The target was the NIF system FeS cluster assembly NifU N-terminal domain-containing protein from Mycoplasma amphoriforme.

Target sequence: MDNFDFYLKIKDHQIIDIKYCGEGCVISISANEILCENILEKSQTKAIKIFENFLQLVTTGKPILKSALPEIFFVFDKLYLQPGRINCASLATNSLLKFLESHS

Starting nanobody, numbered sequentially along the chain: QVQLVESGGGLVQAGGSLRLSCAASGFTFELNAMRWYRQAPGKEREWVAAIYPVIDITYYADSVKGRFTISRDNAKNTVYLQMNSLKPEDTAVYYCNVRVEIDEDYYADYWGQGTQVTVSA

The predicted pose of the binder on its target:
């Protein structure tokens, strides 16, 4: 059972800190680490675009715009073939997208 | 040029329903997330709902979840907001929004003119 809590600090529409605690599978932990590393010091708008493209990648195998998604995320480009693991990879993205939308 | 034109607002009694539309042009509609915001008198503009492209994943503010439904029609380049079980607190000008990448380091928000929704007790 995957269960994570995320903590963000936002200043001037930029994500200046992000941390999480909790437990989960290797896929969800890997996704969390990659997401945190790649949205740190990004604007809220850019972070939302990264999340949007990552969600598309894990669900369909392709992002909306390839250049909008850092290369490291493409380690998940075959995940759509394993529907049971999509939820693990997308837990953080769903929570953070809703949060950033509400505070943008 | 990006253009967003909202319609469908009006006066409705509490408990009633309205459906808002936002006609969009000037960008690749089917590949961009679309959003609704609202601004009540004397308050800051607040986010209401978002719909993400292709698989149509939706997100809602807690205050409207279960009552409002965002949807889109790619053939008509139109995003909708179905508002049910309306409350006086939903009274606001409702705005459609899209965020479009201008260049690698800059995203621009585009807004419609807004449509007034007034919910009477």

Nothing here was measured: every structure and every effect on binding is a computed prediction.

## Design 1

I57W + R99H + E104Q was predicted to bind about as well as the starting nanobody, which remained the baseline. In CDR2, W57 kept isoleucine's contact with target L55 and also reached T59 and N94. In CDR3, H99 preserved the backbone hydrogen bond to target K49 but traded a hydrogen bond to S104 for packing against T45. Q104 lost its predecessor's backbone bond to target K46. Gains and losses may have canceled.

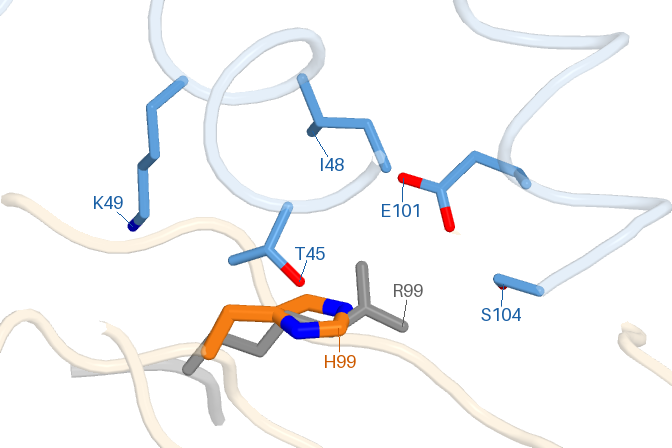
R99H near target T45, K49 and S104, with the old side chain gray, the new one orange and target residues blue. These views use one predicted model apiece and draw its polar contacts as dashes; the discussion ignores those that don't recur across predictions.

## Design 2

Y52L + Y107F was expected to reduce affinity. The binder's Y52, in CDR2, had packed against target E52 and L97 and hydrogen-bonded to E101, while Y107, in CDR3, lay against target T45, K46 and K49. Both swaps removed a hydroxyl, and leucine could not replace the bond to E101. The variant had no reliable docked structure, however, so the cause remained uncertain.

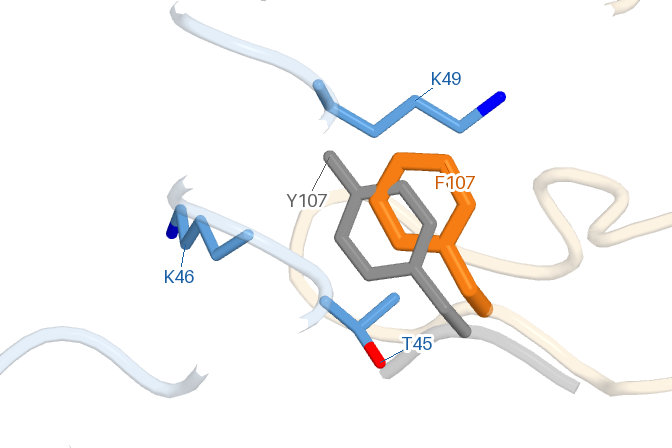
Y107F laid onto the baseline pose beside target T45, K46 and K49.

## Design 3

The CDR1 pair L31M + A33N was predicted to impair binding severely. L31 had rested on I64, in a target loop, and A33 had only grazed target E52. No convincing pose emerged. Asparagine may have crowded a space suited to a small residue, though its effect could not be separated from methionine's.

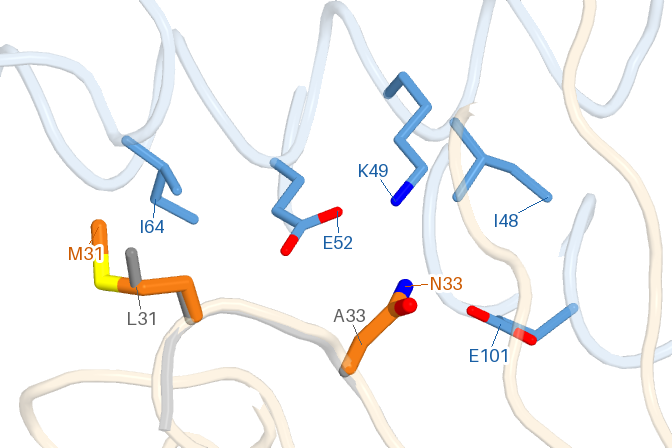
L31M + A33N laid onto the baseline pose near target K49, E52 and I64.

## Design 4

With L31F + N32G, the nanobody was predicted to bind far more weakly. The swaps put an aromatic ring where leucine had met target I64 and removed a side chain that brushed target K49. Glycine might have loosened CDR1, but the model could not place the binder with confidence, and these modest contacts did not explain so large a loss.

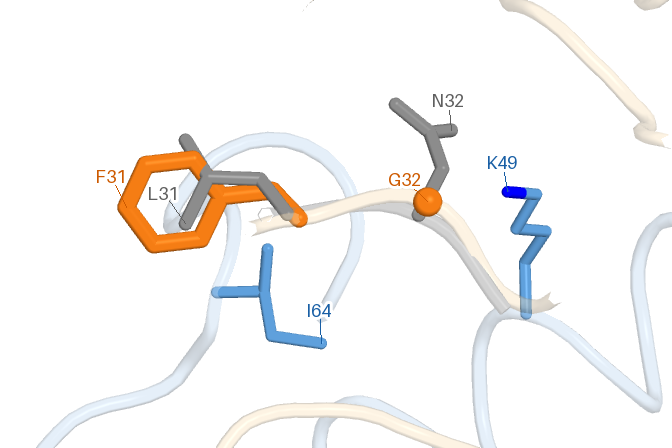
L31F + N32G laid onto the baseline pose beside target K49 and I64.

## Design 5

L31S + R35N + Y107F was computed to be highly unfavorable. The binder's R35, in CDR1, had packed against target E101 and formed a salt bridge with it, which short, neutral asparagine could not reproduce. That was a plausible cause, but the residues facing target I64 and the T45–K49 stretch changed too, and no dependable pose was found.

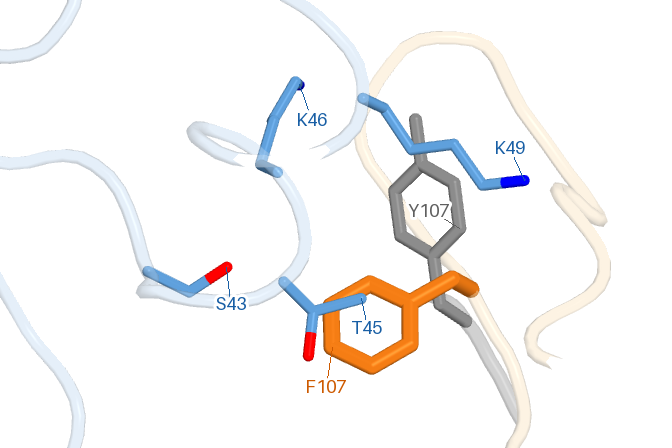
Y107F laid onto the baseline pose near target S43, T45, K46 and K49.

## Design 6

A large drop in affinity was expected for L31K + I55G. Lysine brought a charge next to the target's hydrophobic I64, and glycine removed the CDR2 side chain that had packed against target T59. The docking became too uncertain to show which swap mattered.

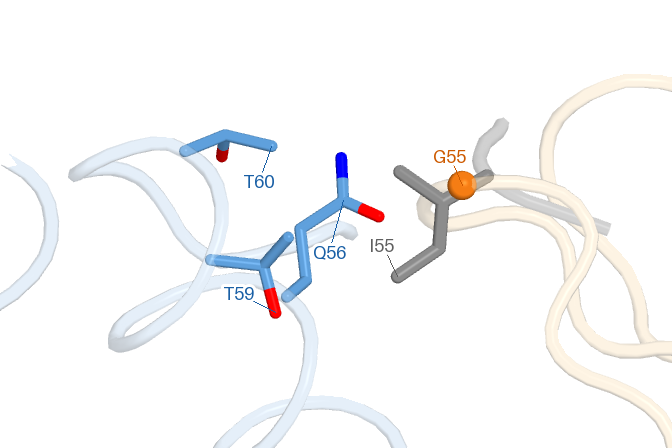
I55G beside target Q56, T59 and T60.

## Design 7

A33N + Y59V was predicted to bind worse than the baseline. The binder's Y59, in CDR2, had hydrogen-bonded to target N94 and packed against N94 and L97. Valine had neither the reach nor the hydroxyl for that role, and asparagine again added bulk near target E52. Either could have contributed, and no trustworthy pose was available to decide.

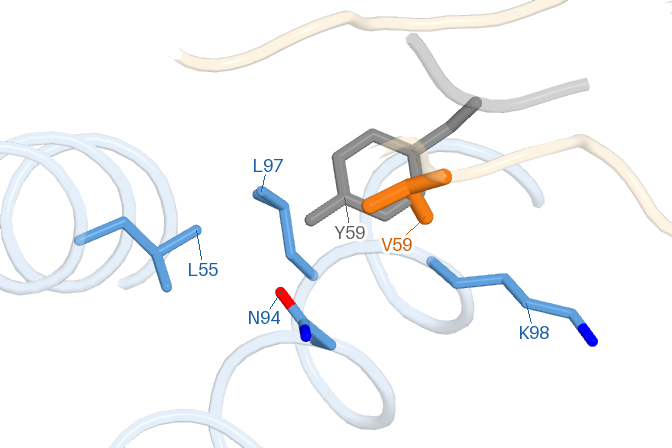
Y59V near target L55, N94, L97 and K98.

## Design 8

Y52D + Y59L + D105S was predicted to impair binding greatly and gave no credible complex. Both CDR2 tyrosines that had covered target L97 were gone, as was the acid that let CDR3 form a salt bridge with target K46. The new aspartate would also have sat near the target's E52 and E101, where charge repulsion seemed likely.

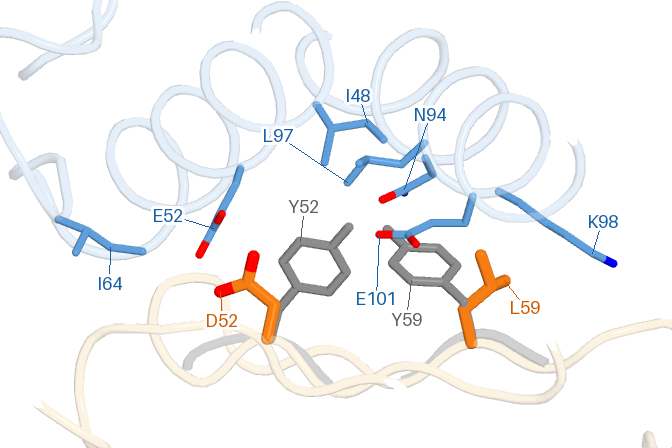
Y52D + Y59L laid onto the baseline pose near target E52, N94, L97 and E101.

## Design 9

For R35N + Y52W, the prediction was much weaker binding. Both original residues had engaged target E101, arginine through a salt bridge and tyrosine through a hydrogen bond. Losing the positive charge while adding a bulkier ring may have spoiled the fit, although no reliable pose was obtained to check this.

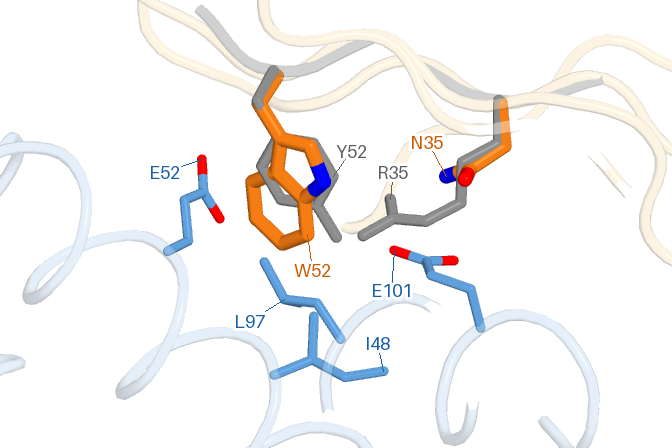
R35N + Y52W laid onto the baseline pose near target E52, L97 and E101.

## Design 10

I57V + Y107P left predicted affinity essentially unchanged, so the baseline stayed. V57 withdrew from target L55 and only skimmed N94, but the binder's I55 took up packing against L55. P107 kept contact with target T45 while giving up K46 and K49. Neither original side chain therefore appeared indispensable.

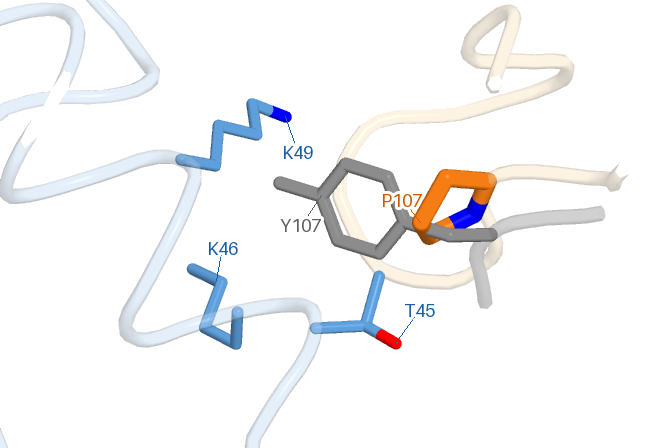
Y107P beside target T45, K46 and K49.

## Design 11

A33S + Y52I was predicted to improve binding and became the new baseline. Where alanine had scarcely reached target E52, the small hydroxyl of S33 hydrogen-bonded to it. I52 gave up tyrosine's contacts with target L97 and E101 and packed against E52 and Q56.

The neighbors adjusted as well. The binder's R35 gained a salt bridge to target E52, P53 a backbone hydrogen bond to Q56, and I55 packing against T60. In exchange, binder W47 left target S102, V54 left Q56, and Y59 lost its bond to N94. Better pairing of the target's E52 carboxylate probably helped, but neither swap was tested alone.

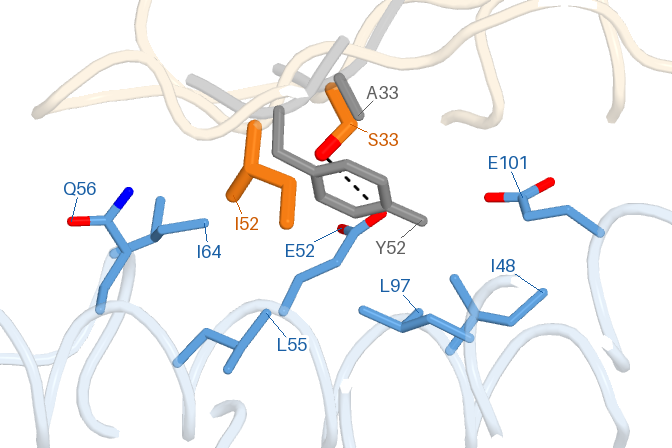
A33S + Y52I near target E52, Q56, L97 and E101.

## Design 12

Added to that baseline, I55G + Y106R was expected to enhance affinity, and both swaps were kept. G55 lost isoleucine's backbone bond to target Q56 and most of its contact with T59 and T60. Binder V54 now packed against Q56 and made a backbone bond to it, P53 lost its own, and I52 reached target L55. The binder's Y37 and R99 released target S104.

Position 106, in CDR3, made no lasting contact before or after. Glycine may have let CDR2 settle differently against the helix. Its appearance in design 6, with another partner swap and baseline, suggested that any benefit depended on context.

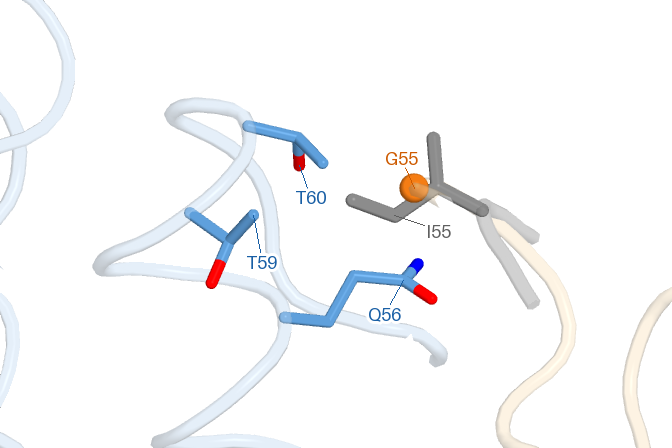
I55G in the updated baseline, beside target Q56, T59 and T60.

## Design 13

L31D + D56G + D103E was predicted to bind more tightly and replaced the baseline. By now L31 only brushed target I64, and aspartate did the same. Binder positions 56, in CDR2, and 103, in CDR3, had no persistent target contacts in either form. Elsewhere, the binder's Y59 gained packing against target E52, and R99 against T45. The swapped residues' own contacts did not explain the gain, which may have come from loop shape.

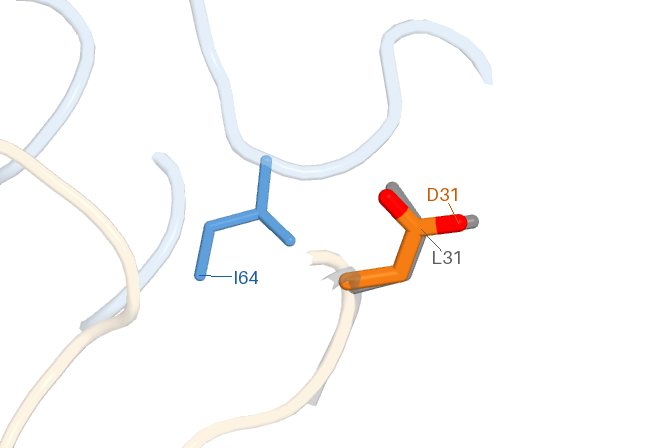
L31D beside target I64.

## Design 14

D31I + Y59F was computed to be strongly unfavorable. Position 31 stayed in marginal contact with target I64. The binder's Y59, however, had been hydrogen-bonding to target E52 and E101, and without the hydroxyl, F59 lay against L55, N94 and L97 instead.

Binder I52 and I57 lost their packing against target Q56, and V54 its backbone bond. Renewed contacts from binder Y37 and R99 to target S104, and from W47 to S102, evidently did not compensate. The missing hydroxyl was the likelier cause, though it was not isolated.

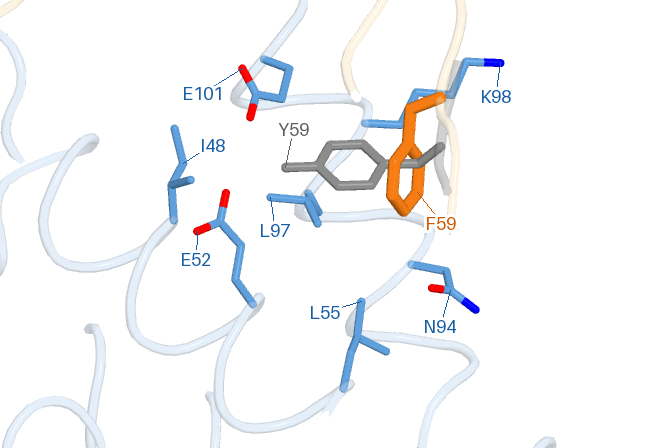
Y59F near target E52, L55, N94, L97 and E101.

## Design 15

S33A + I52Y + Y107T was predicted to bind far worse, with no well-defined pose. It removed serine's hydrogen bond to target E52 and returned a large ring to where isoleucine had fitted among target E52, L55, Q56 and I64. Threonine also shortened the side chain facing target T45 and K49. Since proline had been tolerated at 107 earlier, undoing design 11 seemed the more probable explanation.

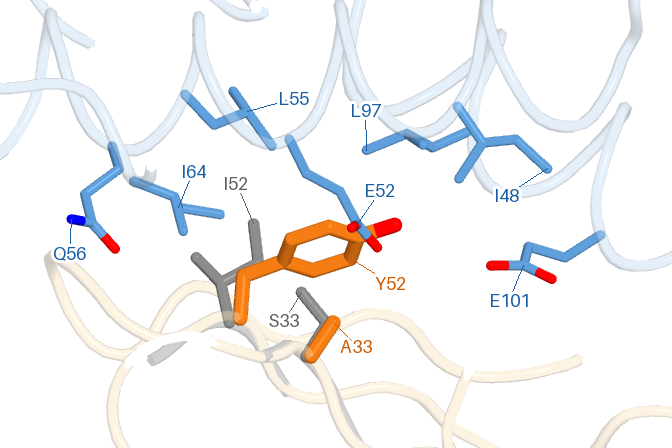
S33A + I52Y laid onto the baseline pose near target E52, L55, Q56 and I64.

## Design 16

R35N + P53Y + Y59F was expected to reduce affinity sharply. It removed R35's salt bridges and Y59's hydrogen bonds to the same target glutamates, E52 and E101, and replaced the CDR2 proline that lay against target I64. No secure pose was found, but leaving both carboxylates short of partners was a plausible reason.

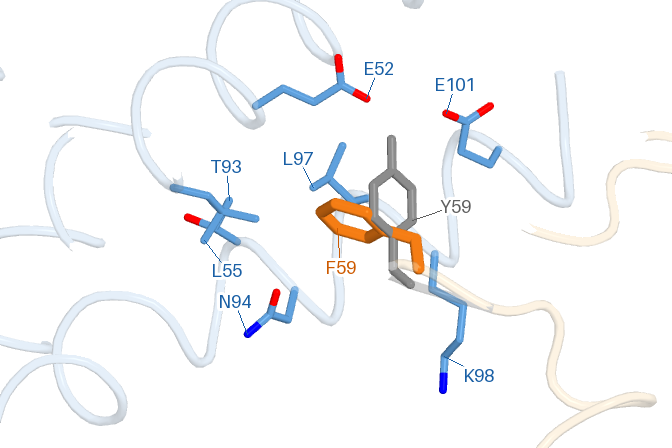
Y59F laid onto the baseline pose near target E52, L97 and E101.

## What the target wants

The best was design 13, carrying L31D + A33S + Y52I + I55G + D56G + D103E + Y106R. It was predicted to bind far more tightly than the start, with a moderately confident interface.

Final sequence: QVQLVESGGGLVQAGGSLRLSCAASGFTFEDNSMRWYRQAPGKEREWVAAIIPVGGITYYADSVKGRFTISRDNAKNTVYLQMNSLKPEDTAVYYCNVRVEIEEDRYADYWGQGTQVTVSA

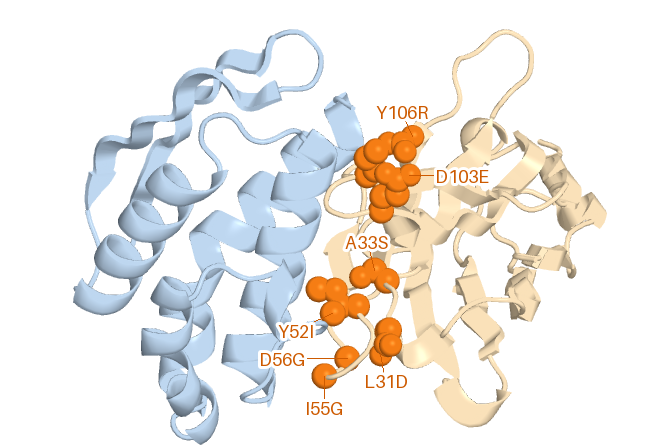
The final complex, with the target pale blue, the binder pale orange and side chains that differ from the start as orange spheres.

The predictions favored a binder that satisfied the target's helical glutamates, E52 and E101. That meant a small hydroxyl at binder position 33 for E52, with arginine at 35 and tyrosine at 59 engaging both. Beside this polar center, they favored compact hydrophobic residues at binder positions 52, 53, 54 and 57 to cover target L55, Q56, T59 and I64, with glycine accepted at 55 and 56. The binder's D62 and D105 paired with target K98 and K46, and framework W47 lay against K98 and E101, though their individual value was not established.

The predictions argued against replacing binder R35 or Y59, or putting asparagine at 33, since every design that did so fared worse. At 52, isoleucine together with S33 was favored, while designs introducing leucine, aspartate or a large ring lost ground. Positions 57 and 107 looked more forgiving in the starting nanobody, and 31 did not need to be hydrophobic. Because swaps always came in groups, these preferences remained inferences from combinations.